Scientist: The target is a CARD domain-containing protein from Salmoninae, with this sequence: MAVPELLLATLDDLGKEELKEFKWRLRQGVEGFPQRIPMSQLEYAGREDTISKMVETYQPENAVKITLEILRKMNQNKLAETLNDKCKHHGACLRSCEGSGTSIPSGSGQSLHPKNAAEFVDRHRAELIQRVRKVMPIADDLLRRGMINYEMFANITTSKTNQGKMRELYKALQSGGTPLKTAFYRILLKNERLLVINLGKGEISSWRSGSGLTLP

The starting minibinder is: SGEDMRVKRRFDRLKDRFHESFMFGEDREAERALRQIVRVMDEHPEVLAKFPEYSPELLQFFRDALRARQ

Predicted structure:
């Protein structure tokens, strides 16, 4: 995830009044960073514009450091730690994140449960075969990522209908297992967002701590 | 308005983060996103009401999901 996206996600976790304080502190400046963003550029800036101006003014690495300092001054220490941890895992972080030495997967990075995505893909096979329209953009992206080979791609391409193409794609998904199904889910969410969200409501509505942990 | 669209974009980004985090088993991130979704609903209910894609059923789902996590 690129630095501007990480910072935007951080600001999305600030409420309306907290964003006002963040922008106020940003205008005051942070020790060690003498450049100032002009008042006219921040006064009516939303979250996206504020991040864009920070990155333009201070460059990505320094924008992260400045954000961390402001969050800590706001007593947003949990949010600052979350940003710091995300920077370690995405290679966008600077030395301000040093210390623990276990920047390898916050235990969950590699052990995240991609099974939920793979299970979604398997569970909704029939609906996805019937309703996905953007099959070829999805197949192109999978090929570009090296997630399917040219033989699988050719089988998809030569099928006459979207449904046929999707059936060939599902054959490839079976052989590729969870990693391929997870990649397919991510690409599907980009290309068929509304379809995926609507089909996934059942999985989300059953989400809770406790027994019955099998996600449909 | 421009402010309404800023609220909408933040709400949509939070929904996307929640969905992706949930589907990949990132429970802490999913719960964090869910808390922020409900926060937007509390801060800007009149704005969200302007967009028909945010059905009352969807909005109630987020409240129920957060309550179940507590």
């Amino acid at each position: 995830m690129a630095v501007p996206e990480l910072l935007l996600a951080t600001l999305d976790d600030l409420g309306k009044e907290e964003l006002k304080e963040f922008k106020w502190r940003l205008r005051q400046g942070v020790e060690g960073f003498p450049q100032r963003i002009p008042m006219s550029q921040l006064e009516y800036a939303g979250r996206e514009d504020t991040i864009s101006k920070m990155v333009e003014t201070y460059q990505p690495e320094n924008a992260v450091k400045i954000t961390l300092e402001i969050l800590r001054k706001m007593n947003q220490n949990k949010l600052a730690e979350t940003l710091n941890d995300k920077c370690k895992h995405h290679g966008a972080c600077l030395r301000s994140c040093e210390g623990s030495g276990t920047s390898i997967p916050s235990g969950s990075g590699q052990s995240l449960h991609p099974k939920n995505a793979a299970e979604f893909v398997d569970r909704h096979r029939a609906e996805l075969i019937q309703r996905v329209r953007k099959v070829m953009p999805i197949a192109d992206d999978l090929l570009r990522r090296g997630m399917i080979n040219y033989e699988m791609f050719a089988n998809i391409t030569t099928s006459k209908t979207n449904q046929g193409k999707m059936r060939e794609l599902y054959k490839a998904l079976q052989s590729g297992g969870t990693p391929l199904k997870t990649a397919f889910y991510r690409i599907l969410l980009k290309n068929e967002r509304l379809l995926v969200i609507n089909l996934g409501k059942g999985e989300i509505s059953s989400w809770r701590s406790g027994s019955g942990l099998t996600l449909p | 308005s421009g402010e309404d669209m800023r609220v909408k974009r933040r709400f949509d980004r939070l929904k996307d983060r929640f969905h992706e985090s949930f589907m990949f088993g990132e429970d802490r991130e999913a719960e964090r996103a869910l808390r922020q979704i409900v926060r937007v609903m509390d801060e800007h209910p009149e704005v969200l009401a302007k967009f028909p894609e945010y059905s009352p059923e969807l909005l109630q789902f987020f409240r129920d999901a957060l309550r179940a996590r507590q």

All effects on binding are predictions, drawn from structures that are themselves computed rather than measured.

Could p.Arg6Thr with p.Met23Leu boost the binder's grip on the target?

Colleague: No, predicted binding falls sharply. Binder Arg6 originally hydrogen-bonds to the backbone of target Tyr44, while binder Met23 rests against target Phe120 and Tyr185. The variant has no reliable pose, and neither mutation can be blamed alone.

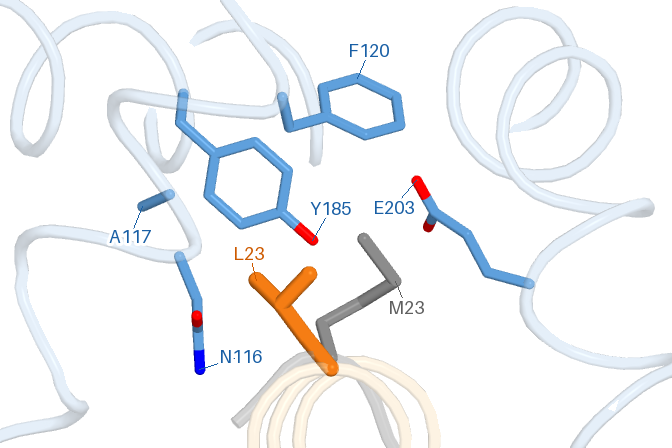
Binder p.Met23Leu is shown near target Ala117, Phe120 and Tyr185, with the old side chain gray, the new one orange and target residues blue. Here and below, any dashes link polar atoms that lie close in one sampled model; only those that persist from model to model count as bonds in the text.

Scientist: Is p.Glu26Phe bad news for binding?

Colleague: Yes, predicted binding suffers badly. Glu26, in a binder loop, touches target Leu112. Phenylalanine might seem a natural neighbour for leucine, yet no convincing complex forms, and that contact doesn't explain why.

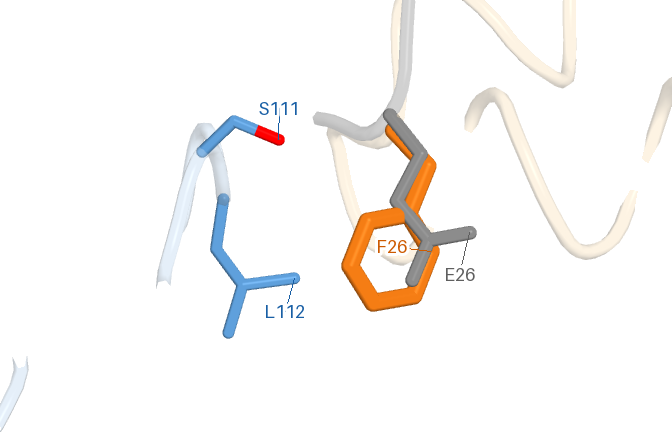
Binder p.Glu26Phe is shown near target Ser111 and Leu112.

Scientist: Is the p.Arg9Ala variant worth pursuing?

Colleague: No, it is predicted to bind worse. Binder Arg9 forms a salt bridge with target Glu48, which alanine hardly reaches. Hydrogen bonds to target Tyr44 and Asn116 also disappear, so the charge pair probably helps seat the binder's first helix.

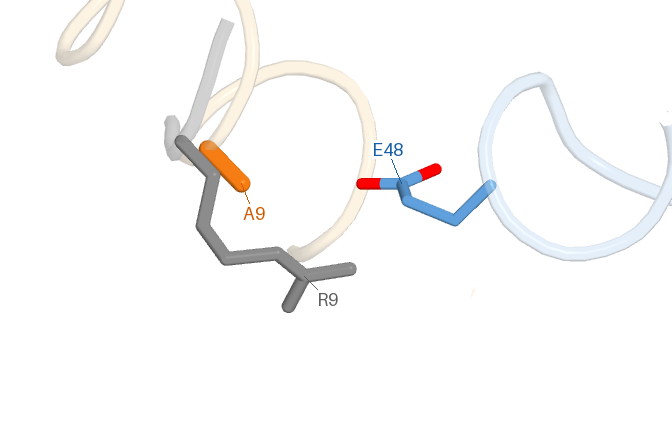
Binder p.Arg9Ala is shown near target Glu48.

Scientist: Does p.Phe18Leu enhance binding?

Colleague: Yes, it enhances predicted binding and becomes the running best. Phe18, on the binder's first helix, lies against target Ile204 and Trp207; leucine keeps only the tryptophan contact. A smaller hydrophobic side chain may simply fit more comfortably.

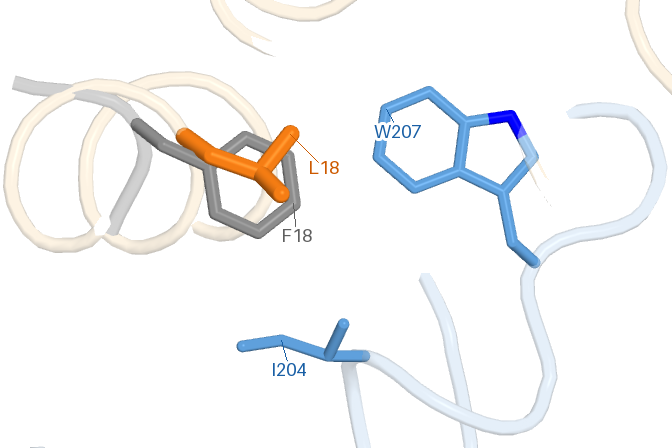
Binder p.Phe18Leu is shown near target Ile204 and Trp207.

Scientist: With p.Phe24Leu and p.Gln36Glu added, is the binder a weaker or stronger partner?

Colleague: Much weaker, the predictions suggest, with no dependable pose. Binder Phe24 nestles among target Leu112, Ala117, Thr182, Tyr185 and Arg186, and binder Gln36 touches target Asp13. Losing the ring could hurt, as could placing two acids together.

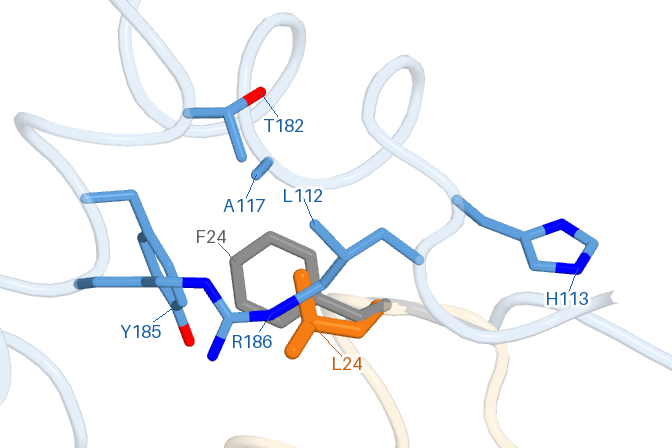
Binder p.Phe24Leu is overlaid on the earlier pose near target Ala117, Tyr185 and Arg186.

Scientist: Would you expect p.Phe24Val with p.Gln36His to destabilise the complex?

Colleague: Yes, the modelled complex is less stable. Histidine still touches target Asp13, but valine keeps only target Tyr185 and Arg186 from the ring's surroundings. The binder shifts, losing a salt bridge to target Arg193 and a hydrogen bond to target Tyr185. Valine may underfill the site.

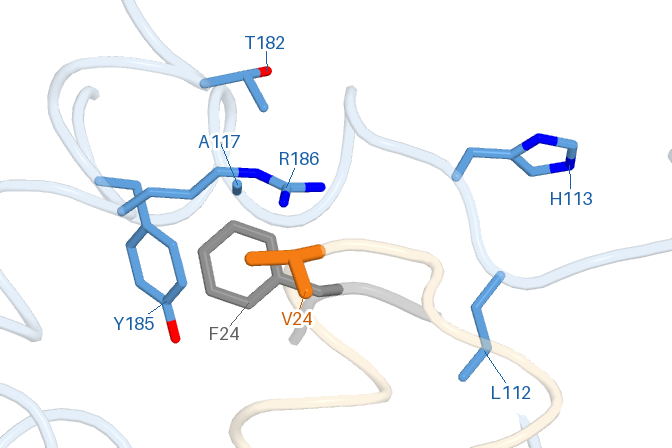
Binder p.Phe24Val is shown near target Thr182, Tyr185 and Arg186.

Scientist: Could p.Arg6Ser with p.Arg17Trp boost binding?

Colleague: No, expected binding drops steeply, and the binder cannot be placed reliably. Its Arg6 and Arg17 hydrogen-bond to the target backbone at Tyr44 and Ala9, respectively, and the latter pairs with target Asp13. Neither replacement offers a positive charge to this acidic region, which may be the trouble.

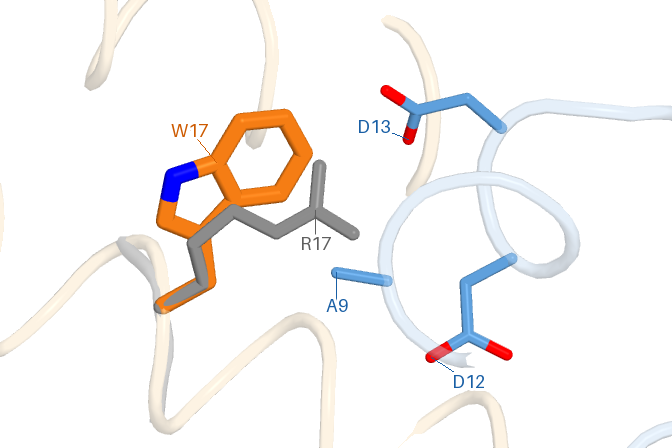
Binder p.Arg17Trp is overlaid on the earlier pose near target Ala9, Asp12 and Asp13.

Scientist: Frankly, is p.Arg10Gln with p.Leu18Arg bad news?

Colleague: Yes, predicted binding suffers greatly, leaving no trustworthy pose. Binder Arg10 hydrogen-bonds to the backbone of target Asp12 and Leu14, and binder Leu18 meets target Trp207. Shortening the first and putting charge into the second could each be costly.

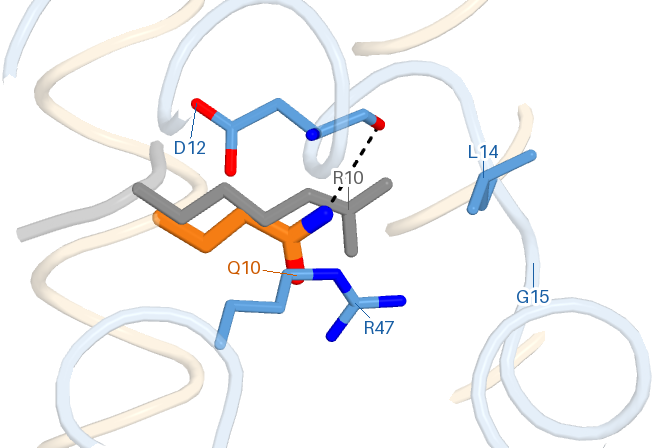
Binder p.Arg10Gln is shown near target Asp12, Leu14 and Arg47.

Scientist: Is the variant with p.Ala30Asn and p.Phe61Thr worth pursuing?

Colleague: Not for binding, which is predicted to stay about level, so neither is kept. Binder position 30 loses contact with target Trp207, and threonine only grazes target Ile204, where phenylalanine rested. New contacts from binder His19 to target Phe120 and binder Met23 to target His113 may compensate.

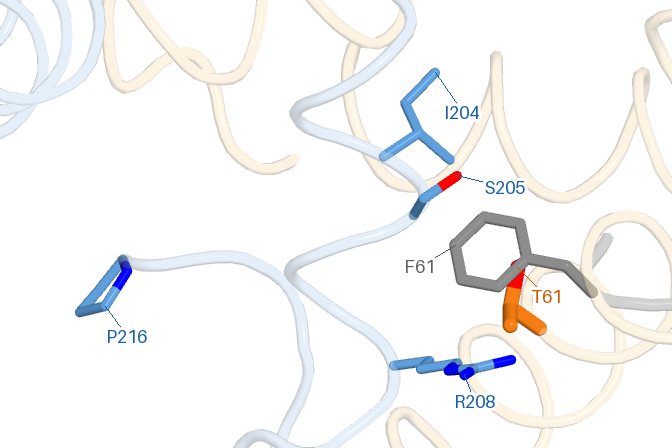
Binder p.Phe61Thr is shown near target Ile204 and Ser205.

Scientist: Does p.Phe24Gln with p.Gly25Pro enhance binding?

Colleague: No, it greatly reduces predicted binding, and the pose becomes uncertain. Polar glutamine replaces the ring beside target Tyr185, while proline replaces a loop glycine that only skims the target. Lost packing, a stiffened loop or both could be responsible.

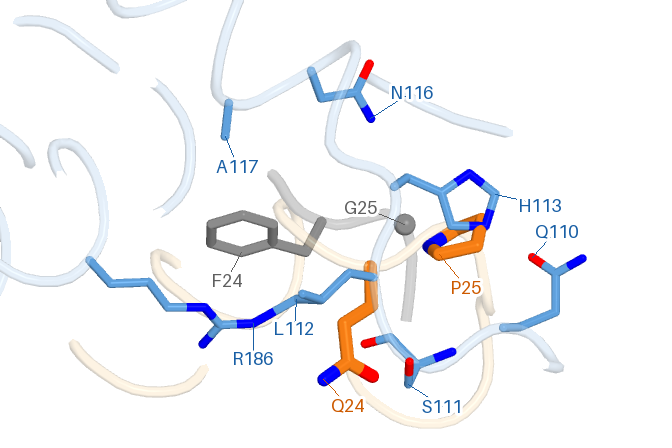
Binder p.Phe24Gln and p.Gly25Pro are overlaid on the earlier pose near target His113, Asn116 and Arg186.

Scientist: Do p.Lys15Leu and p.Asp16Thr make a weaker or stronger partner?

Colleague: Stronger, by prediction, and both join the running best. On the binder's first helix, Lys15 has no lasting target contact, whereas leucine reaches target Arg193 and Ile197. Threonine trades aspartate's salt bridge with target Arg193 for a hydrogen bond and meets target Leu189. Added nonpolar contact plausibly helps, though the whole binder also shifts.

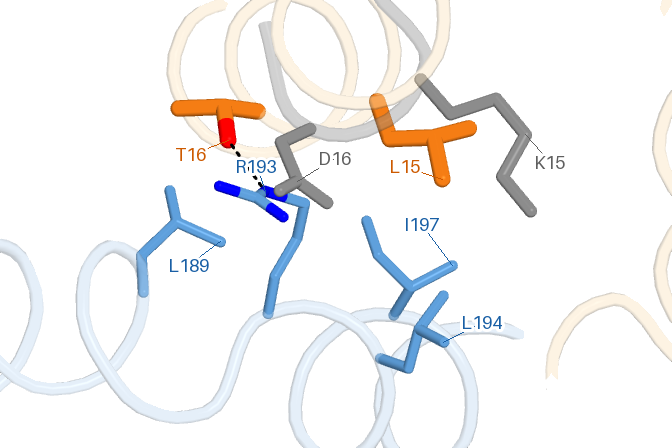
Binder p.Lys15Leu and p.Asp16Thr are shown near target Leu189, Arg193 and Ile197.

Scientist: Would you expect p.Phe22Tyr with p.Phe61Trp to destabilise the complex?

Colleague: Yes, computed stability falls. Both new rings keep their neighbours around target Ile204; tyrosine adds a hydrogen bond to the backbone of target Glu203, and tryptophan adds one to target Ser205. Binder Arg13 loses packing against target Asp12, but the contacts don't clearly explain the decline.

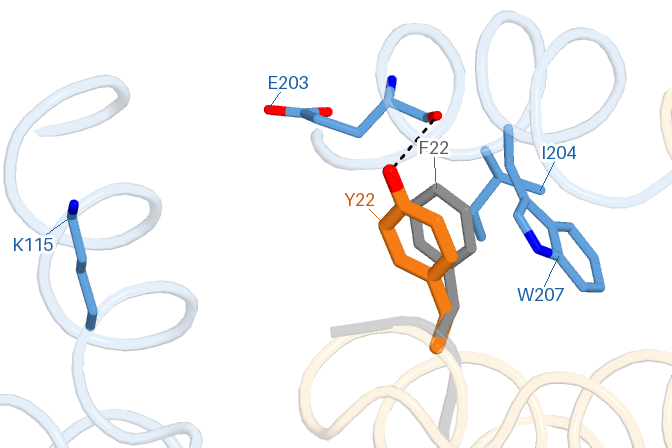
Binder p.Phe22Tyr is shown near target Glu203, Ile204 and Trp207.

Scientist: Could p.Leu18Lys boost binding?

Colleague: No, predicted binding is far weaker. In the running best, binder Leu18 lies against target Ile204. Lysine does too, but contacts from binder His19 to target Val196 and binder Phe62 to target Ile197 vanish. Bringing a charge into this hydrophobic patch is probably expensive.

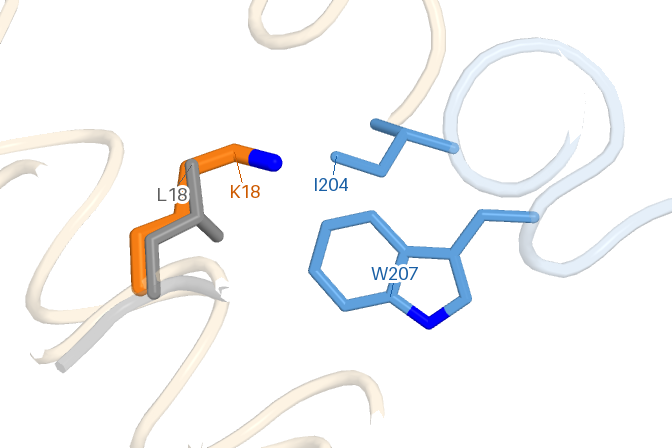
Binder p.Leu18Lys is shown near target Ile204 and Trp207.

Scientist: Is p.Gly25Arg with p.Tyr54His bad news for binding?

Colleague: Yes, modelled binding suffers severely. Both sit in binder loops: arginine gains contact with target His113, and histidine touches target Leu194 just as tyrosine does. Those contacts leave so large a loss unexplained.

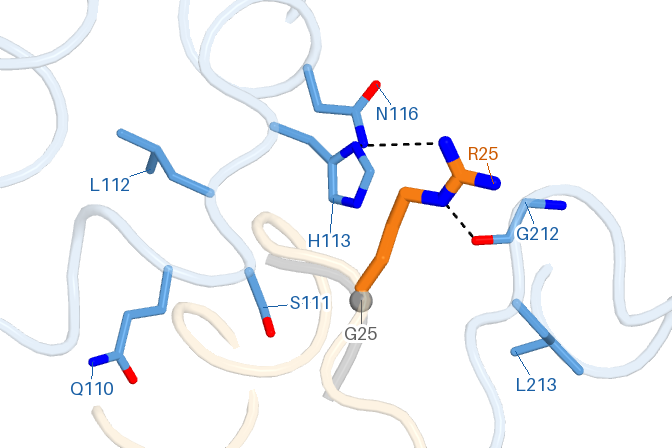
Binder p.Gly25Arg is shown near target Leu112, His113 and Asn116.

Scientist: Is p.Asp12Ile with p.Met23Glu worth pursuing?

Colleague: No, it is predicted to bind far worse, without a credible pose. Isoleucine cannot keep binder Asp12's salt bridge with target Arg193, and glutamate puts charge where binder Met23 meets target Phe120 and Tyr185. Either could do the damage.

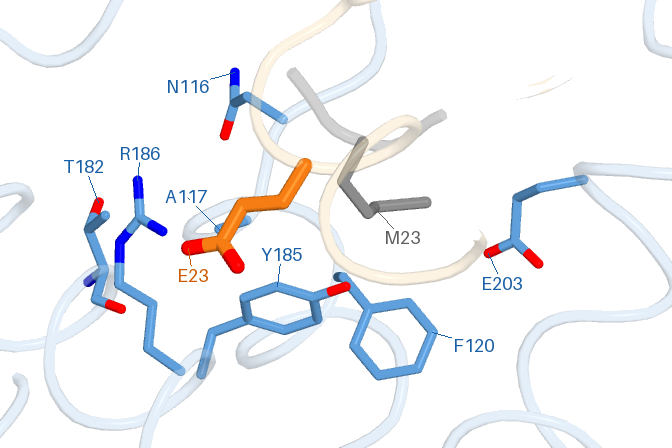
Binder p.Met23Glu is overlaid on the earlier pose near target Phe120 and Tyr185.

Scientist: Does p.His19Ser with p.Gly25Lys enhance binding?

Colleague: No, predicted binding is essentially unaltered, and the running best stays. Binder His19 contacts target Phe120, Tyr185, Val196 and Ile197; serine touches only target Leu189, and lysine finds no steady partner. Why the losses cost so little is unclear.

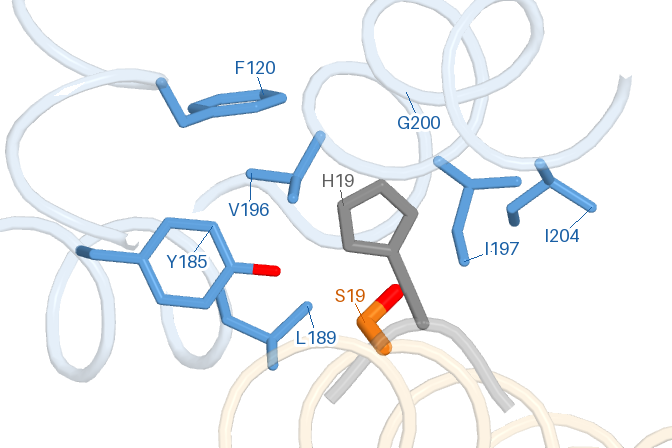
Binder p.His19Ser is shown near target Phe120, Tyr185, Leu189 and Ile197.

Scientist: Is the variant with p.Asp12Asn and p.Arg69Gly a weaker or stronger partner?

Colleague: Stronger, it appears from the predictions, so it becomes the running best. Asparagine keeps the packing and backbone hydrogen bond with target Arg193, without the salt bridge. Glycine, in the binder's fourth helix, gives up contact with target Trp207 and a hydrogen bond to target Arg208. The gain may come from a shifted pose, in which binder Arg6 and Arg10 regain hydrogen bonds to the target backbone at Tyr44 and Asp12.

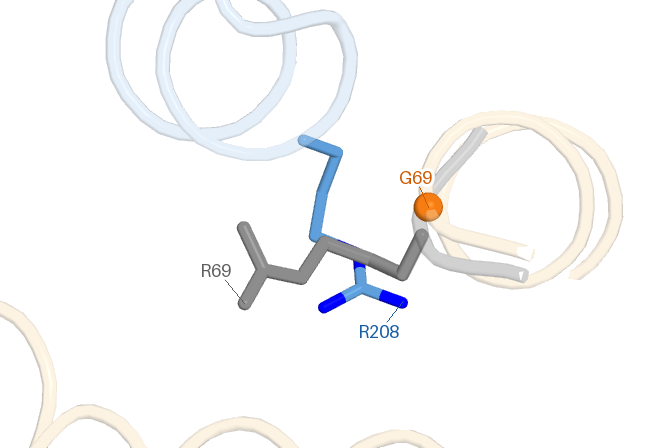
Binder p.Arg69Gly is shown near target Arg208, with the old binder overlaid on the new pose.

Scientist: Would you expect p.Asp27Gly with p.Gly69Arg to destabilise the complex?

Colleague: Yes, it is predicted to be less stable. Binder Asp27 leans on target Trp207, which glycine scarcely reaches. The restored arginine contacts target Trp207 and Ser209, but the binder shifts and loses those regained hydrogen bonds. Arginine here may favour a poorer pose, though glycine could also loosen the second helix.

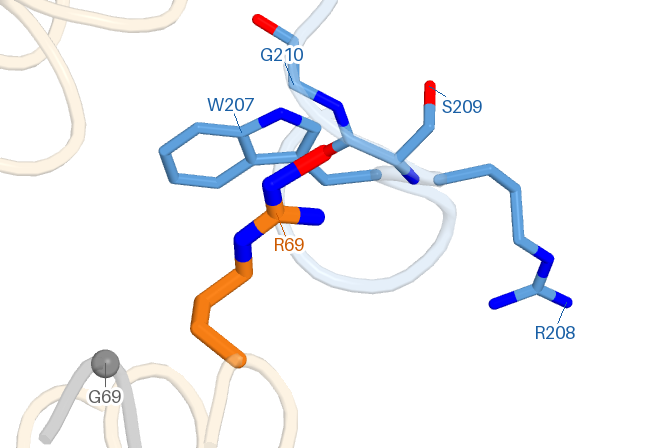
Binder p.Gly69Arg is shown near target Trp207, Arg208 and Ser209.

Scientist: Which design is best overall?

Colleague: The one carrying p.Asp12Asn, p.Lys15Leu, p.Asp16Thr, p.Phe18Leu and p.Arg69Gly. It has a confidently modelled interface and far better predicted binding than the start: SGEDMRVKRRFNRLLTRLHESFMFGEDREAERALRQIVRVMDEHPEVLAKFPEYSPELLQFFRDALRAGQ

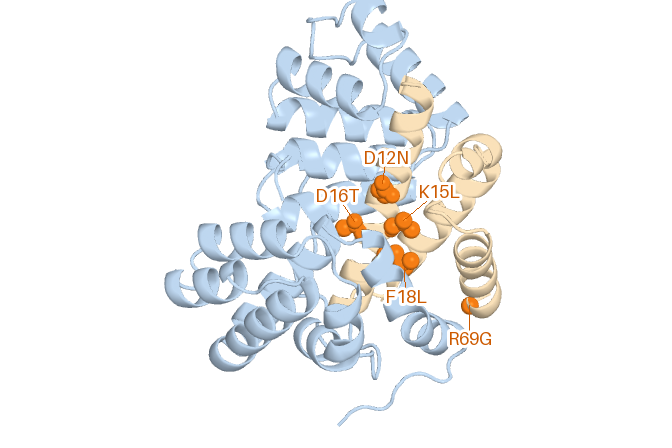
The final complex shows the target in pale blue and the binder in pale orange, with side chains that differ from the start as orange spheres.

Scientist: What does this target want from a binder?

Colleague: The predictions favour a first helix offering both charge and hydrophobic surface. Binder arginines 6, 9, 10, 13 and 17 engage the target's backbone and its acidic Asp12, Asp13, Glu48 and Asp49. Binder Leu15, Thr16 and Leu18 cover target Ile197, Leu189 and Ile204, while binder Phe22, Met23 and Phe24 meet the target's aromatic Trp207, Phe120 and Tyr185. Neutral Asn12 and small Gly69 in the binder are favoured as a pair.

The clearest things to avoid, from single mutations, are removing binder Arg9, putting lysine at 18 and putting phenylalanine at 26. Paired mutations suggest, less firmly, keeping binder Arg6, Arg10, Arg17, Met23 and Phe24, and not enlarging the rings at 22 and 61 merely to add hydrogen bonds.